# Shaping a minibinder against a Lysobacter antitoxin domain

The target is an antitoxin Xre/MbcA/ParS-like toxin-binding domain-containing protein from Lysobacter, possibly a single domain of it. Its binding site combines a helical face, a short strand and neighboring loops, with several tyrosines among polar and charged side chains.

Target sequence: MTEAEFEIFMDSLRVPGSTHISPKRVIAALGIRAKDLSAISNPHGKATIRNPHGSAKLQLALRNLVRILSAAKANHENAEQMLYWFMNYPIPQFYYRTPFELYADARTEELLSLLSIGAHQQAAGEVVGTRRG

The starting design is a helical minibinder of 94 residues: MGLNALEEITNKKEVEYFLFELGRKAAKAVKSGDKELMEEVKEKLKEVYEKFPSYREAVDKIWDYAEEIEREGKVSYEQVWELMKKLHEAFEKR

Predicted structure:
């Protein structure tokens, strides 16, 4: 998927007339429930009492999602294929957990490191035993 | 999330992703006691079996796995991981 195609997909997730990502559109695109996204953005609690808008933690979670999809876009022909990978592909290096499961478990940085290995691999010695976490 | 329509699948990568999904949904169906989901998984496996002859061996692996966990009434993470490993190995040999 090209950068231009990815931007068209990203525009489909944004609030019309805004740069903000719409949680409702993300929920629909991933085929998940609103409570699933809420739990991902606030793993300690299901409510955002101190932050009644909930927007700061939620926007951070949505930005991490975008980072993962942006890192994966080159490996897929279109957004549907990329999202299908995100929801269903069991990654051998992570005991066959899916990208969504890693994302939901706050393991975004580990997943991003894996996705960058082929493009920007550091010295081979740095990968010995350190990429499990 | 529900299962994708089979007629929207147009390439090898998408067939394989769909088969991974079916294996994962079979486990979910047993864990949640969702008999309708298991019936849908089996129906989709039959459709892949008929439409994509080169994937019949993979379909058989998922089918046998689904029947085993359904009979046991439970499924472990290790059983799911083992199925996914077998599917990965089968797909890489193509």
């Amino acid at each position: 998927m090209t950068e231009a195609e990815f931007e068209i997909f990203m525009d489909s997730l944004r609030v019309p007339g805004s740069t903000h990502i719409s949680p409702k559109r993300v929920i629909a695109a991933l085929g998940i429930r609103a409570k699933d996204l809420s739990a991902i953005s606030n793993p300690h609690g299901k409510a955002t009492i101190r932050n009644p808008h909930g927007s700061a933690k939620l926007q951070l979670a949505l930005r991490n999602l975008v980072r993962i999809l942006s890192a994966a876009k080159a490996n897929h022909e279109n957004a549907e294929q990329m999202l299908y990978w995100f929801m269903n592909y069991p990654i051998p290096q992570f005991y066959y957990r899916t990208p969504f499961e890693l994302y939901a478990d706050a393991r975004t940085e580990e997943l991003l490191s894996l996705l960058s290995i082929g493009a920007h691999q550091q010295a081979a010695g740095e990968v010995v035993g350190t990429r499990r976490g | 999330m529900g299962l994708n329509a089979l007629e929207e699948i147009t390439n090898k990568k998408e067939v394989e992703y769909f088969l991974f999904e079916l294996g994962r949904k079979a486990a979910k169906a047993v864990k949640s006691g969702d008999k309708e989901l298991m019936e849908e998984v089996k129906e989709k496996l039959k459709e892949v079996y008929e439409k994509f002859p080169s994937y019949r061996e993979a379909v058989d692996k998922i089918w046998d796995y689904a029947e085993e966990i359904e009979r046991e009434g439970k499924v472990s993470y290790e059983q799911v991981w083992e199925l996914m490993k077998k599917l990965h190995e089968a797909f890489e040999k193509r």

All structures and binding outcomes here come from computation, not measurement. Each trial makes one or two swaps in the working design, the best variant so far, and is judged against it.

## Helix 2 and helix 5 at the target's tyrosines

Trial 1 makes Y17D in binder helix 2, where Tyr17 hydrogen-bonds to target His76 and nestles among that residue, Gln81, Tyr84, Trp85 and Tyr89. The predicted effect on binding is strongly unfavorable. No reliable complex emerges, probably because a short, charged aspartate cannot fill this largely aromatic pocket and is costly to bury.

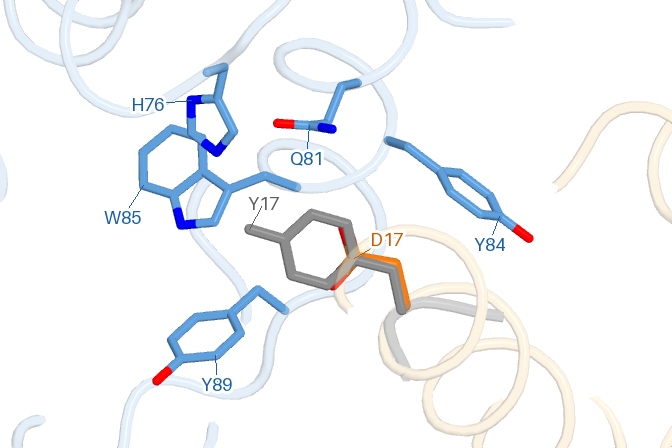
Y17D laid onto the earlier pose, with the old side chain gray, the new one orange, and target His76, Gln81, Tyr84, Trp85 and Tyr89 blue. Dashes in these pictures mark polar contacts in a single prediction; the text goes by what most predictions agree on, which may be fewer bonds.

Trial 2, Y17L+K85L, replaces the same tyrosine along with binder Lys85, which rests against target Tyr96 from helix 5. Relative to the working design, the pair is expected to disfavor complex formation greatly. Its placement is uncertain. Leucine lacks tyrosine's ring and hydroxyl, but either swap could be responsible.

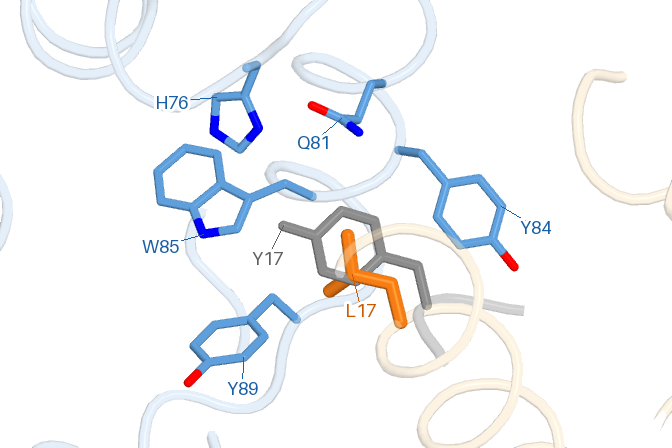
Y17L among target His76, Gln81, Tyr84, Trp85 and Tyr89.

Trial 3 makes K13I in helix 2, where Lys13 donates a hydrogen bond to the backbone of target Asn75. With isoleucine in place, the modelled binder underperforms the working design. It has no dependable pose, suggesting that this bond, impossible for isoleucine's side chain, helps position the starting interface.

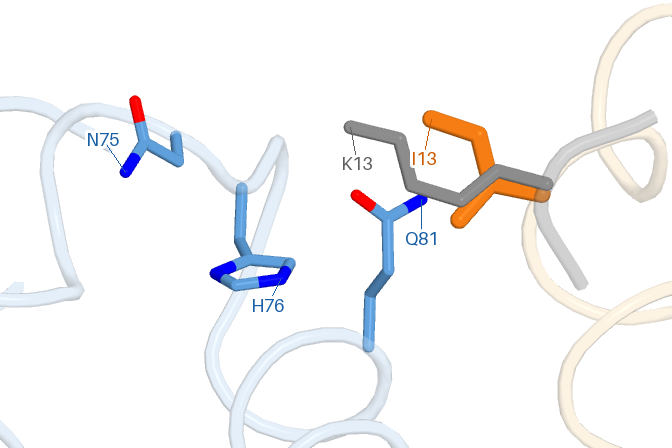
K13I laid onto the earlier pose, near target Asn75, His76 and Gln81.

Trial 4, K85F, changes only the binder lysine beside target Tyr96. It is predicted to reduce affinity sharply. The binder cannot be placed with confidence, so the cause is unclear, but offering one ring to another evidently does not guarantee useful stacking.

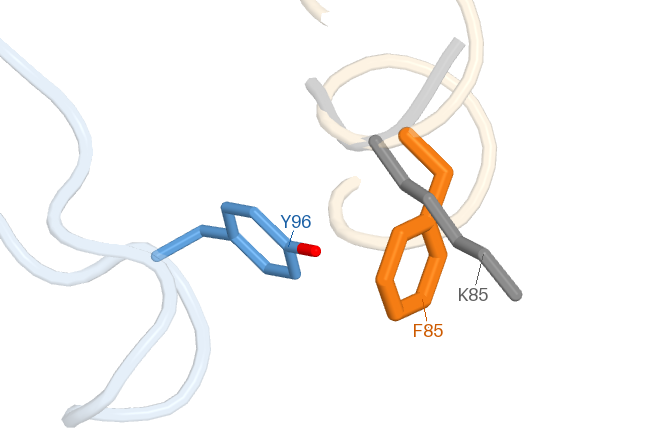
K85F laid onto the earlier pose, beside target Tyr96.

Trial 5, N4I+K85V, alters that lysine again, together with binder Asn4, a helix 1 residue without a lasting target contact. The computed verdict is strongly unfavorable. No trustworthy pose results, and the effects of the two polar-to-hydrophobic swaps cannot be separated. The starting sequence remains the working design.

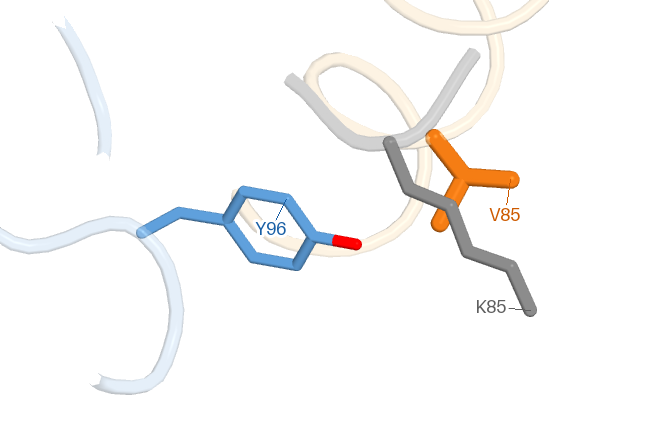
K85V laid onto the earlier pose, next to target Tyr96.

## Helix 1 and the target's helical face

Trial 6 makes A5Y+E8R in helix 1, where neither Ala5 nor Glu8 steadily touches the target. In the prediction, the pair strongly favors complex formation, and it becomes the working design. Binder Tyr5 lies against target Glu80 and Tyr84, while binder Arg8 forms a salt bridge with Glu80. Added ring surface and a charge reversal near an acid plausibly recruit helix 1 into the interface, though neither swap can take sole credit.

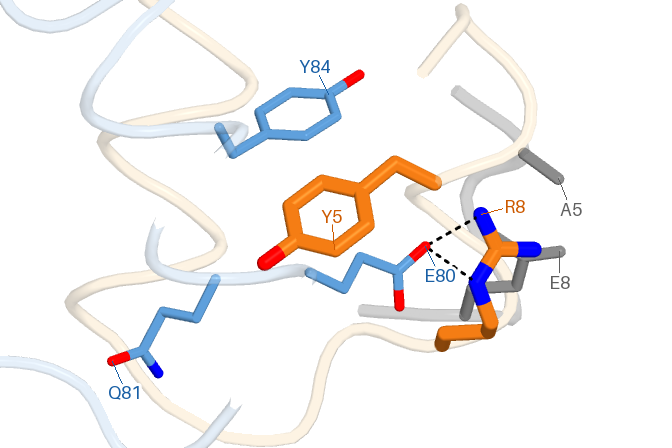
A5Y+E8R with target Glu80, Gln81 and Tyr84.

## Along the target's strand and adjoining loop

Trial 7, K85N, returns to the binder lysine that leans on target Tyr96. With this swap, the binder is expected to fall short of the working design. Asn85 touches and hydrogen-bonds to Tyr96, and binder Arg24 and His88 gain contacts with target Asn88 and Pro90, respectively. These contacts do not explain the loss. Since phenylalanine also fares poorly, lysine's charge or flexible reach may matter.

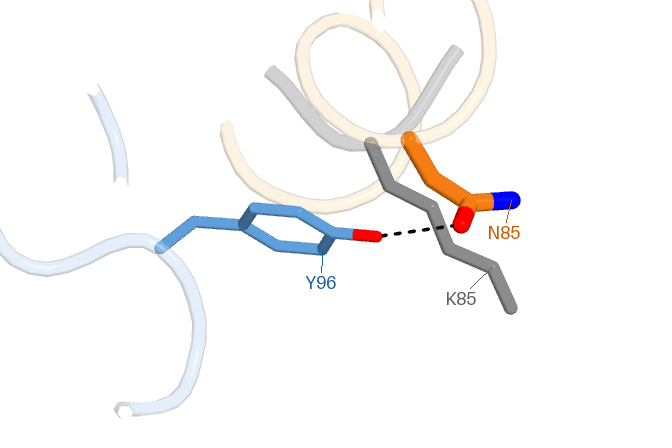
K85N beside target Tyr96.

Trial 8 makes V80Y in helix 5, where Val80 has no persistent target partner. The swap is predicted to enhance affinity and is carried forward. Tyr80 only grazes target Tyr96, but binder Arg24 gains hydrogen bonds to target Asn88 and the Met87 backbone. The benefit may therefore be indirect, with the larger side chain adjusting how the binder sits.

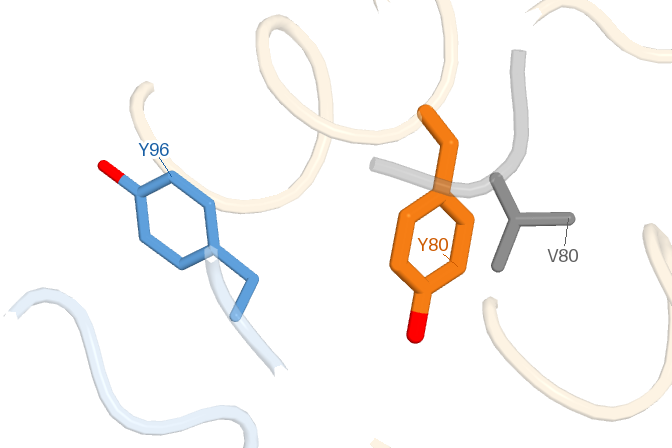
V80Y near target Tyr96.

Trial 9, Y5K+F20I, replaces two binder rings: Tyr5, against target Glu80 and Tyr84, and Phe20 of helix 2, against target Tyr89 and Pro90. The computed effect is strongly unfavorable. No convincing complex forms in the model. Losing flat packing surface is a likely cause, although each swap's share is unknown.

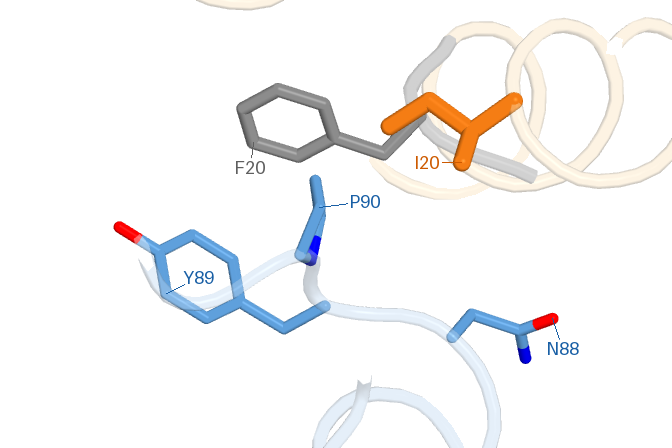
F20I with target Asn88, Tyr89 and Pro90.

Trial 10, Y80V+E92Y, removes the binder tyrosine grazing target Tyr96 and replaces Glu92, a helix 5 residue with no regular contact. The pair is predicted to leave complex formation about unchanged and is not kept. Binder Val80 is out of contact, while Tyr92 meets target Tyr89. Binder Arg24 and Trp81 lose hydrogen bonds, and Phe20 gains contact with target Asn88, so gains and losses may cancel.

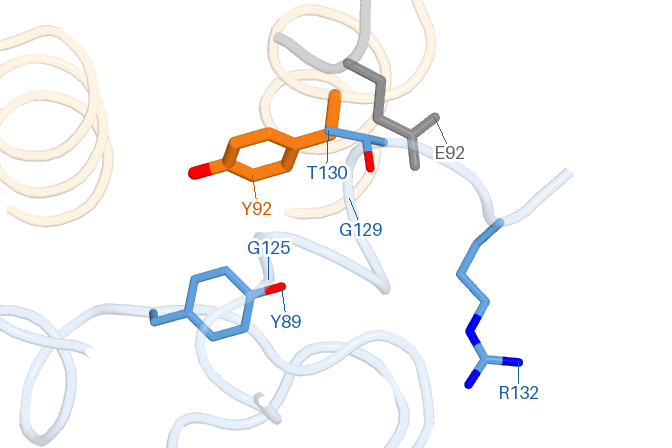
E92Y with target Tyr89, Thr130 and Arg132.

Trial 11 makes W81V in helix 5, where Trp81 covers target Tyr95 and Tyr96 and hydrogen-bonds to the Tyr95 backbone. With valine in place, the modelled binder roughly matches the working design, which keeps tryptophan. Val81 still reaches Tyr96, and binder Tyr77 now bonds to the Tyr95 backbone, perhaps compensating for the missing indole.

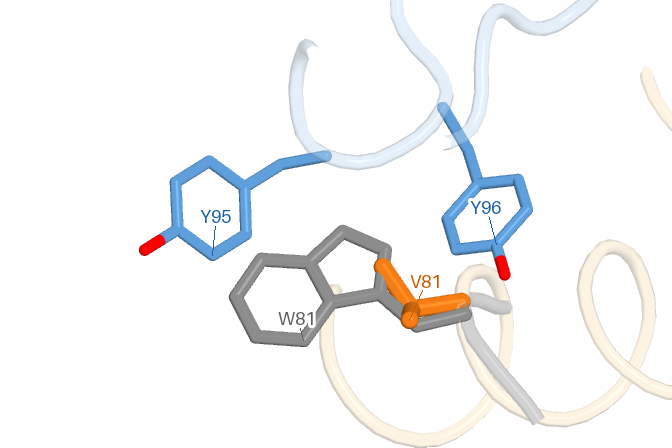
W81V against target Tyr95 and Tyr96.

## Around target Tyr84 and Asn88

Trial 12 makes E21A in helix 2, where Glu21 hydrogen-bonds to target Tyr84 and presses against it and Asn88. Compared with the working design, it is predicted to raise affinity, and it is adopted. Ala21 touches both residues without the bond, while binder Tyr17 loses its contact with Tyr84. Stripping water from a carboxylate is costly, and here the hydrogen bond may not repay that cost.

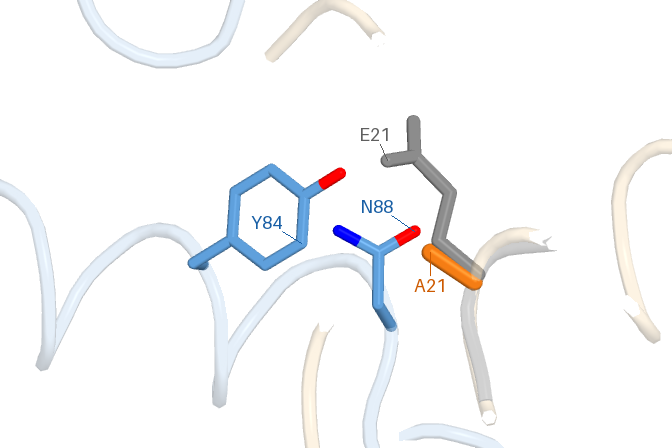
E21A with target Tyr84 and Asn88.

Trial 13 makes R24K further along helix 2. Arg24 bonds to the backbone of target Met87, lies against Asn88 and Thr98, and forms a salt bridge with Glu101. The predicted effect is neutral, and arginine stays. Lys24 retains the packing but neither polar link, suggesting that those links add little net benefit.

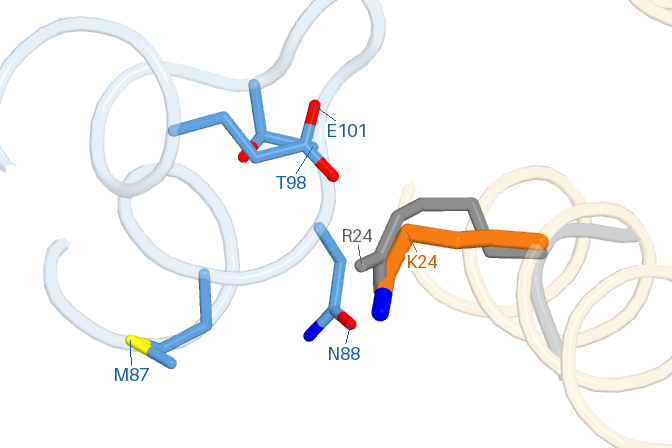
R24K with target Met87, Asn88, Thr98 and Glu101.

Trial 14, Y5F, takes the hydroxyl off the binder ring resting on target Glu80 and Tyr84. Modelled complex formation seems unaffected, and tyrosine is retained. Phe5 has the same partners, so the ring probably supplies what this position contributes.

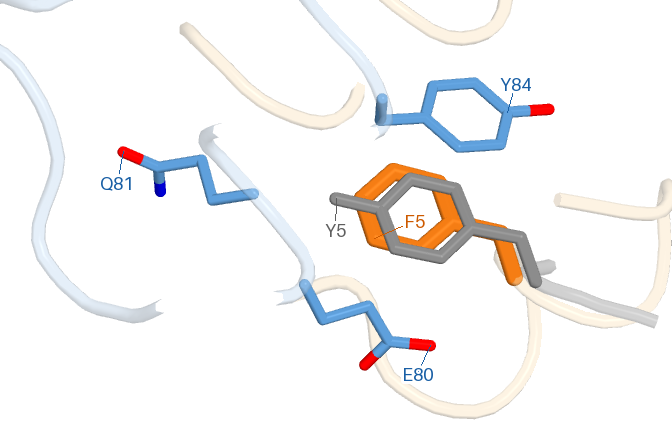
Y5F with target Glu80, Gln81 and Tyr84.

## Loops and flanks of the site

Trial 15 makes N11F in the binder loop before helix 2, where Asn11 hydrogen-bonds to target Glu77. With phenylalanine there, the binder is predicted to underperform the working design. Phe11 touches Glu77 but cannot supply that bond. Binder Met1, Gly2 and Arg8 also lose contacts with target Leu83, Tyr84 and Glu80, respectively, so the bulky ring may displace the binder's N-terminal segment.

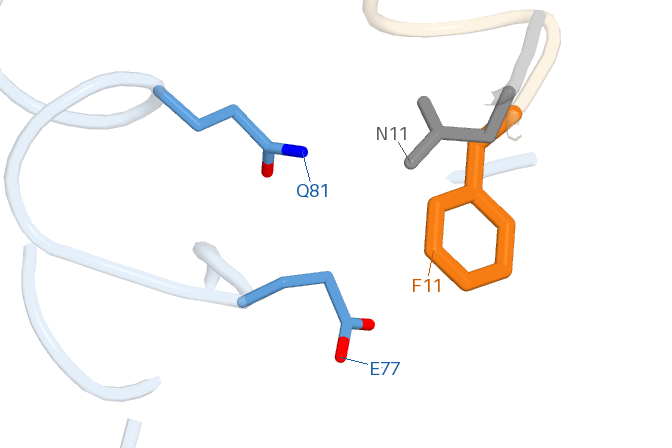
N11F near target Glu77 and Gln81.

Trial 16, R24S+K85V, replaces the binder arginine spanning target Met87, Asn88, Thr98 and Glu101, and the lysine that now just brushes target Tyr96. The pair is expected to reduce affinity. Ser24 scarcely reaches Asn88, Val85 sits against Tyr96, and binder Trp81 loses its bond to target Tyr95. Lost reach at position 24 is one plausible cause, but both swaps remove a positive charge, and position 85 is sensitive in earlier trials.

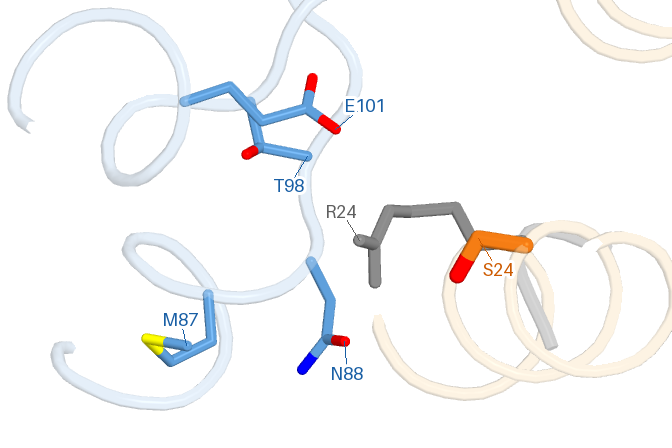
R24S with target Met87, Asn88, Thr98 and Glu101.

Trial 17 repeats K13I, with binder Lys13 now bonding to the backbones of target Asn75 and Arg131. The computed verdict is neutral, and lysine stays. Ile13 gives up those bonds and settles against target Arg132. The contrast with trial 3 shows that context matters: a broader interface may tolerate the loss, or the new packing may offset it.

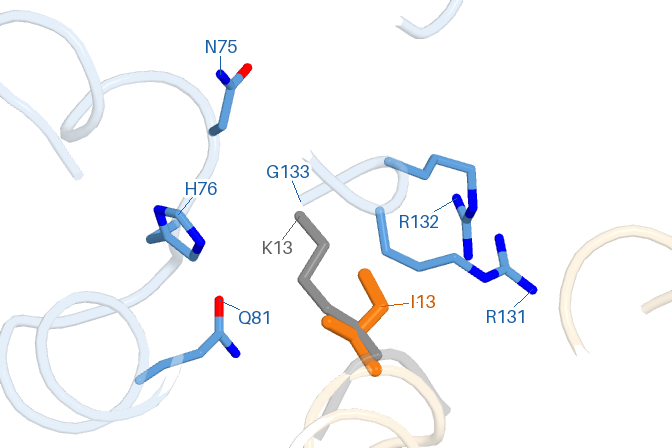
K13I with target Asn75, Arg131 and Arg132.

Trial 18 makes H88F in helix 5. His88 fits among target Tyr89, Pro92 and Tyr96 and hydrogen-bonds to the Pro90 backbone. Relative to the working design, predicted complex formation is about the same, so histidine remains. Phe88 contacts all four residues without the bond, suggesting that a ring filling the space is sufficient.

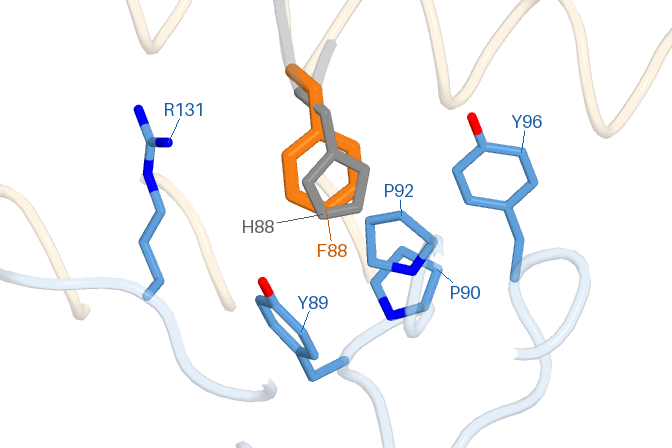
H88F among target Tyr89, Pro90, Pro92 and Tyr96.

Trial 19, R8K+Y80L, changes binder Arg8, salt-bridged to target Glu80, and binder Tyr80, which lightly touches target Pro90 and Tyr96. With both swaps, the binder is predicted to trail the working design. Lys8 keeps the salt bridge, whereas Leu80 has no stable contact. Binder His88 loses its bond to Pro90, though Lys85 gains packing with Tyr96. Trial 8 makes the lost tyrosine a reasonable suspect, but a cost from R8K cannot be excluded.

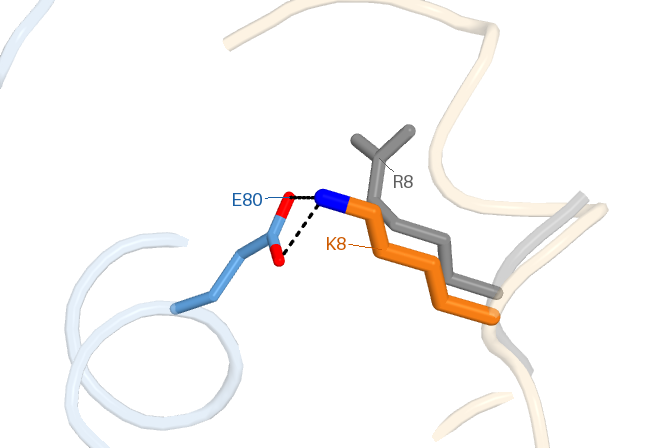
R8K beside target Glu80.

## The whole interface

The best design overall comes from trial 12 and carries A5Y+E8R+E21A+V80Y. It is predicted to bind far better than the start.

Final sequence: MGLNYLERITNKKEVEYFLFALGRKAAKAVKSGDKELMEEVKEKLKEVYEKFPSYREAVDKIWDYAEEIEREGKVSYEQYWELMKKLHEAFEKR

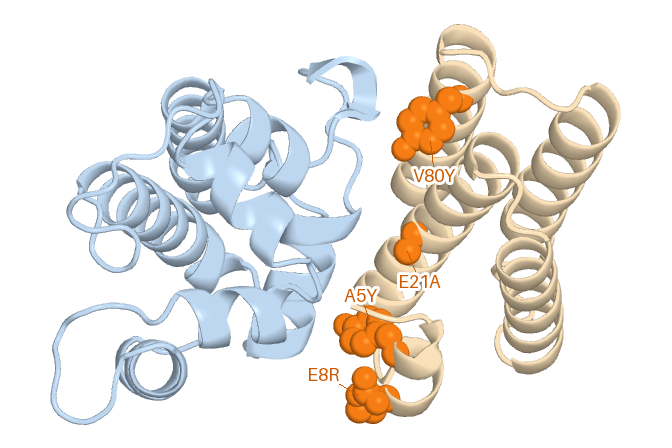
The final complex, with the target pale blue, the binder pale orange, and side chains that differ from the start as orange spheres.

The predictions favor a binder that lays rings across the target's helical face and adjoining loop. Binder Tyr17 occupies the pocket around target His76, Trp85 and Tyr89, while binder Phe20, never varied alone, covers target Tyr89 and Pro90. On helix 1, they favor tyrosine or phenylalanine at position 5 together with Arg8 facing target Glu80. At binder position 21, small, neutral alanine is preferred to glutamate.

On helix 5, the predictions favor Tyr80 and Lys85, although neither makes much direct contact in the final model. Other binder positions allow a choice, at least one at a time: arginine or lysine at 24, tryptophan or valine at 81, and histidine or phenylalanine at 88. Lysine is the safer option at 13, where isoleucine is tolerated only in the later design.

The changes to avoid, by these predictions, are aspartate at binder position 17, phenylalanine in place of the hydrogen-bonding Asn11, and removal of the rings at 5 and 20 together. Replacing Lys85 also calls for caution, since every variant that does so, alone or with another swap, is predicted to bind less well.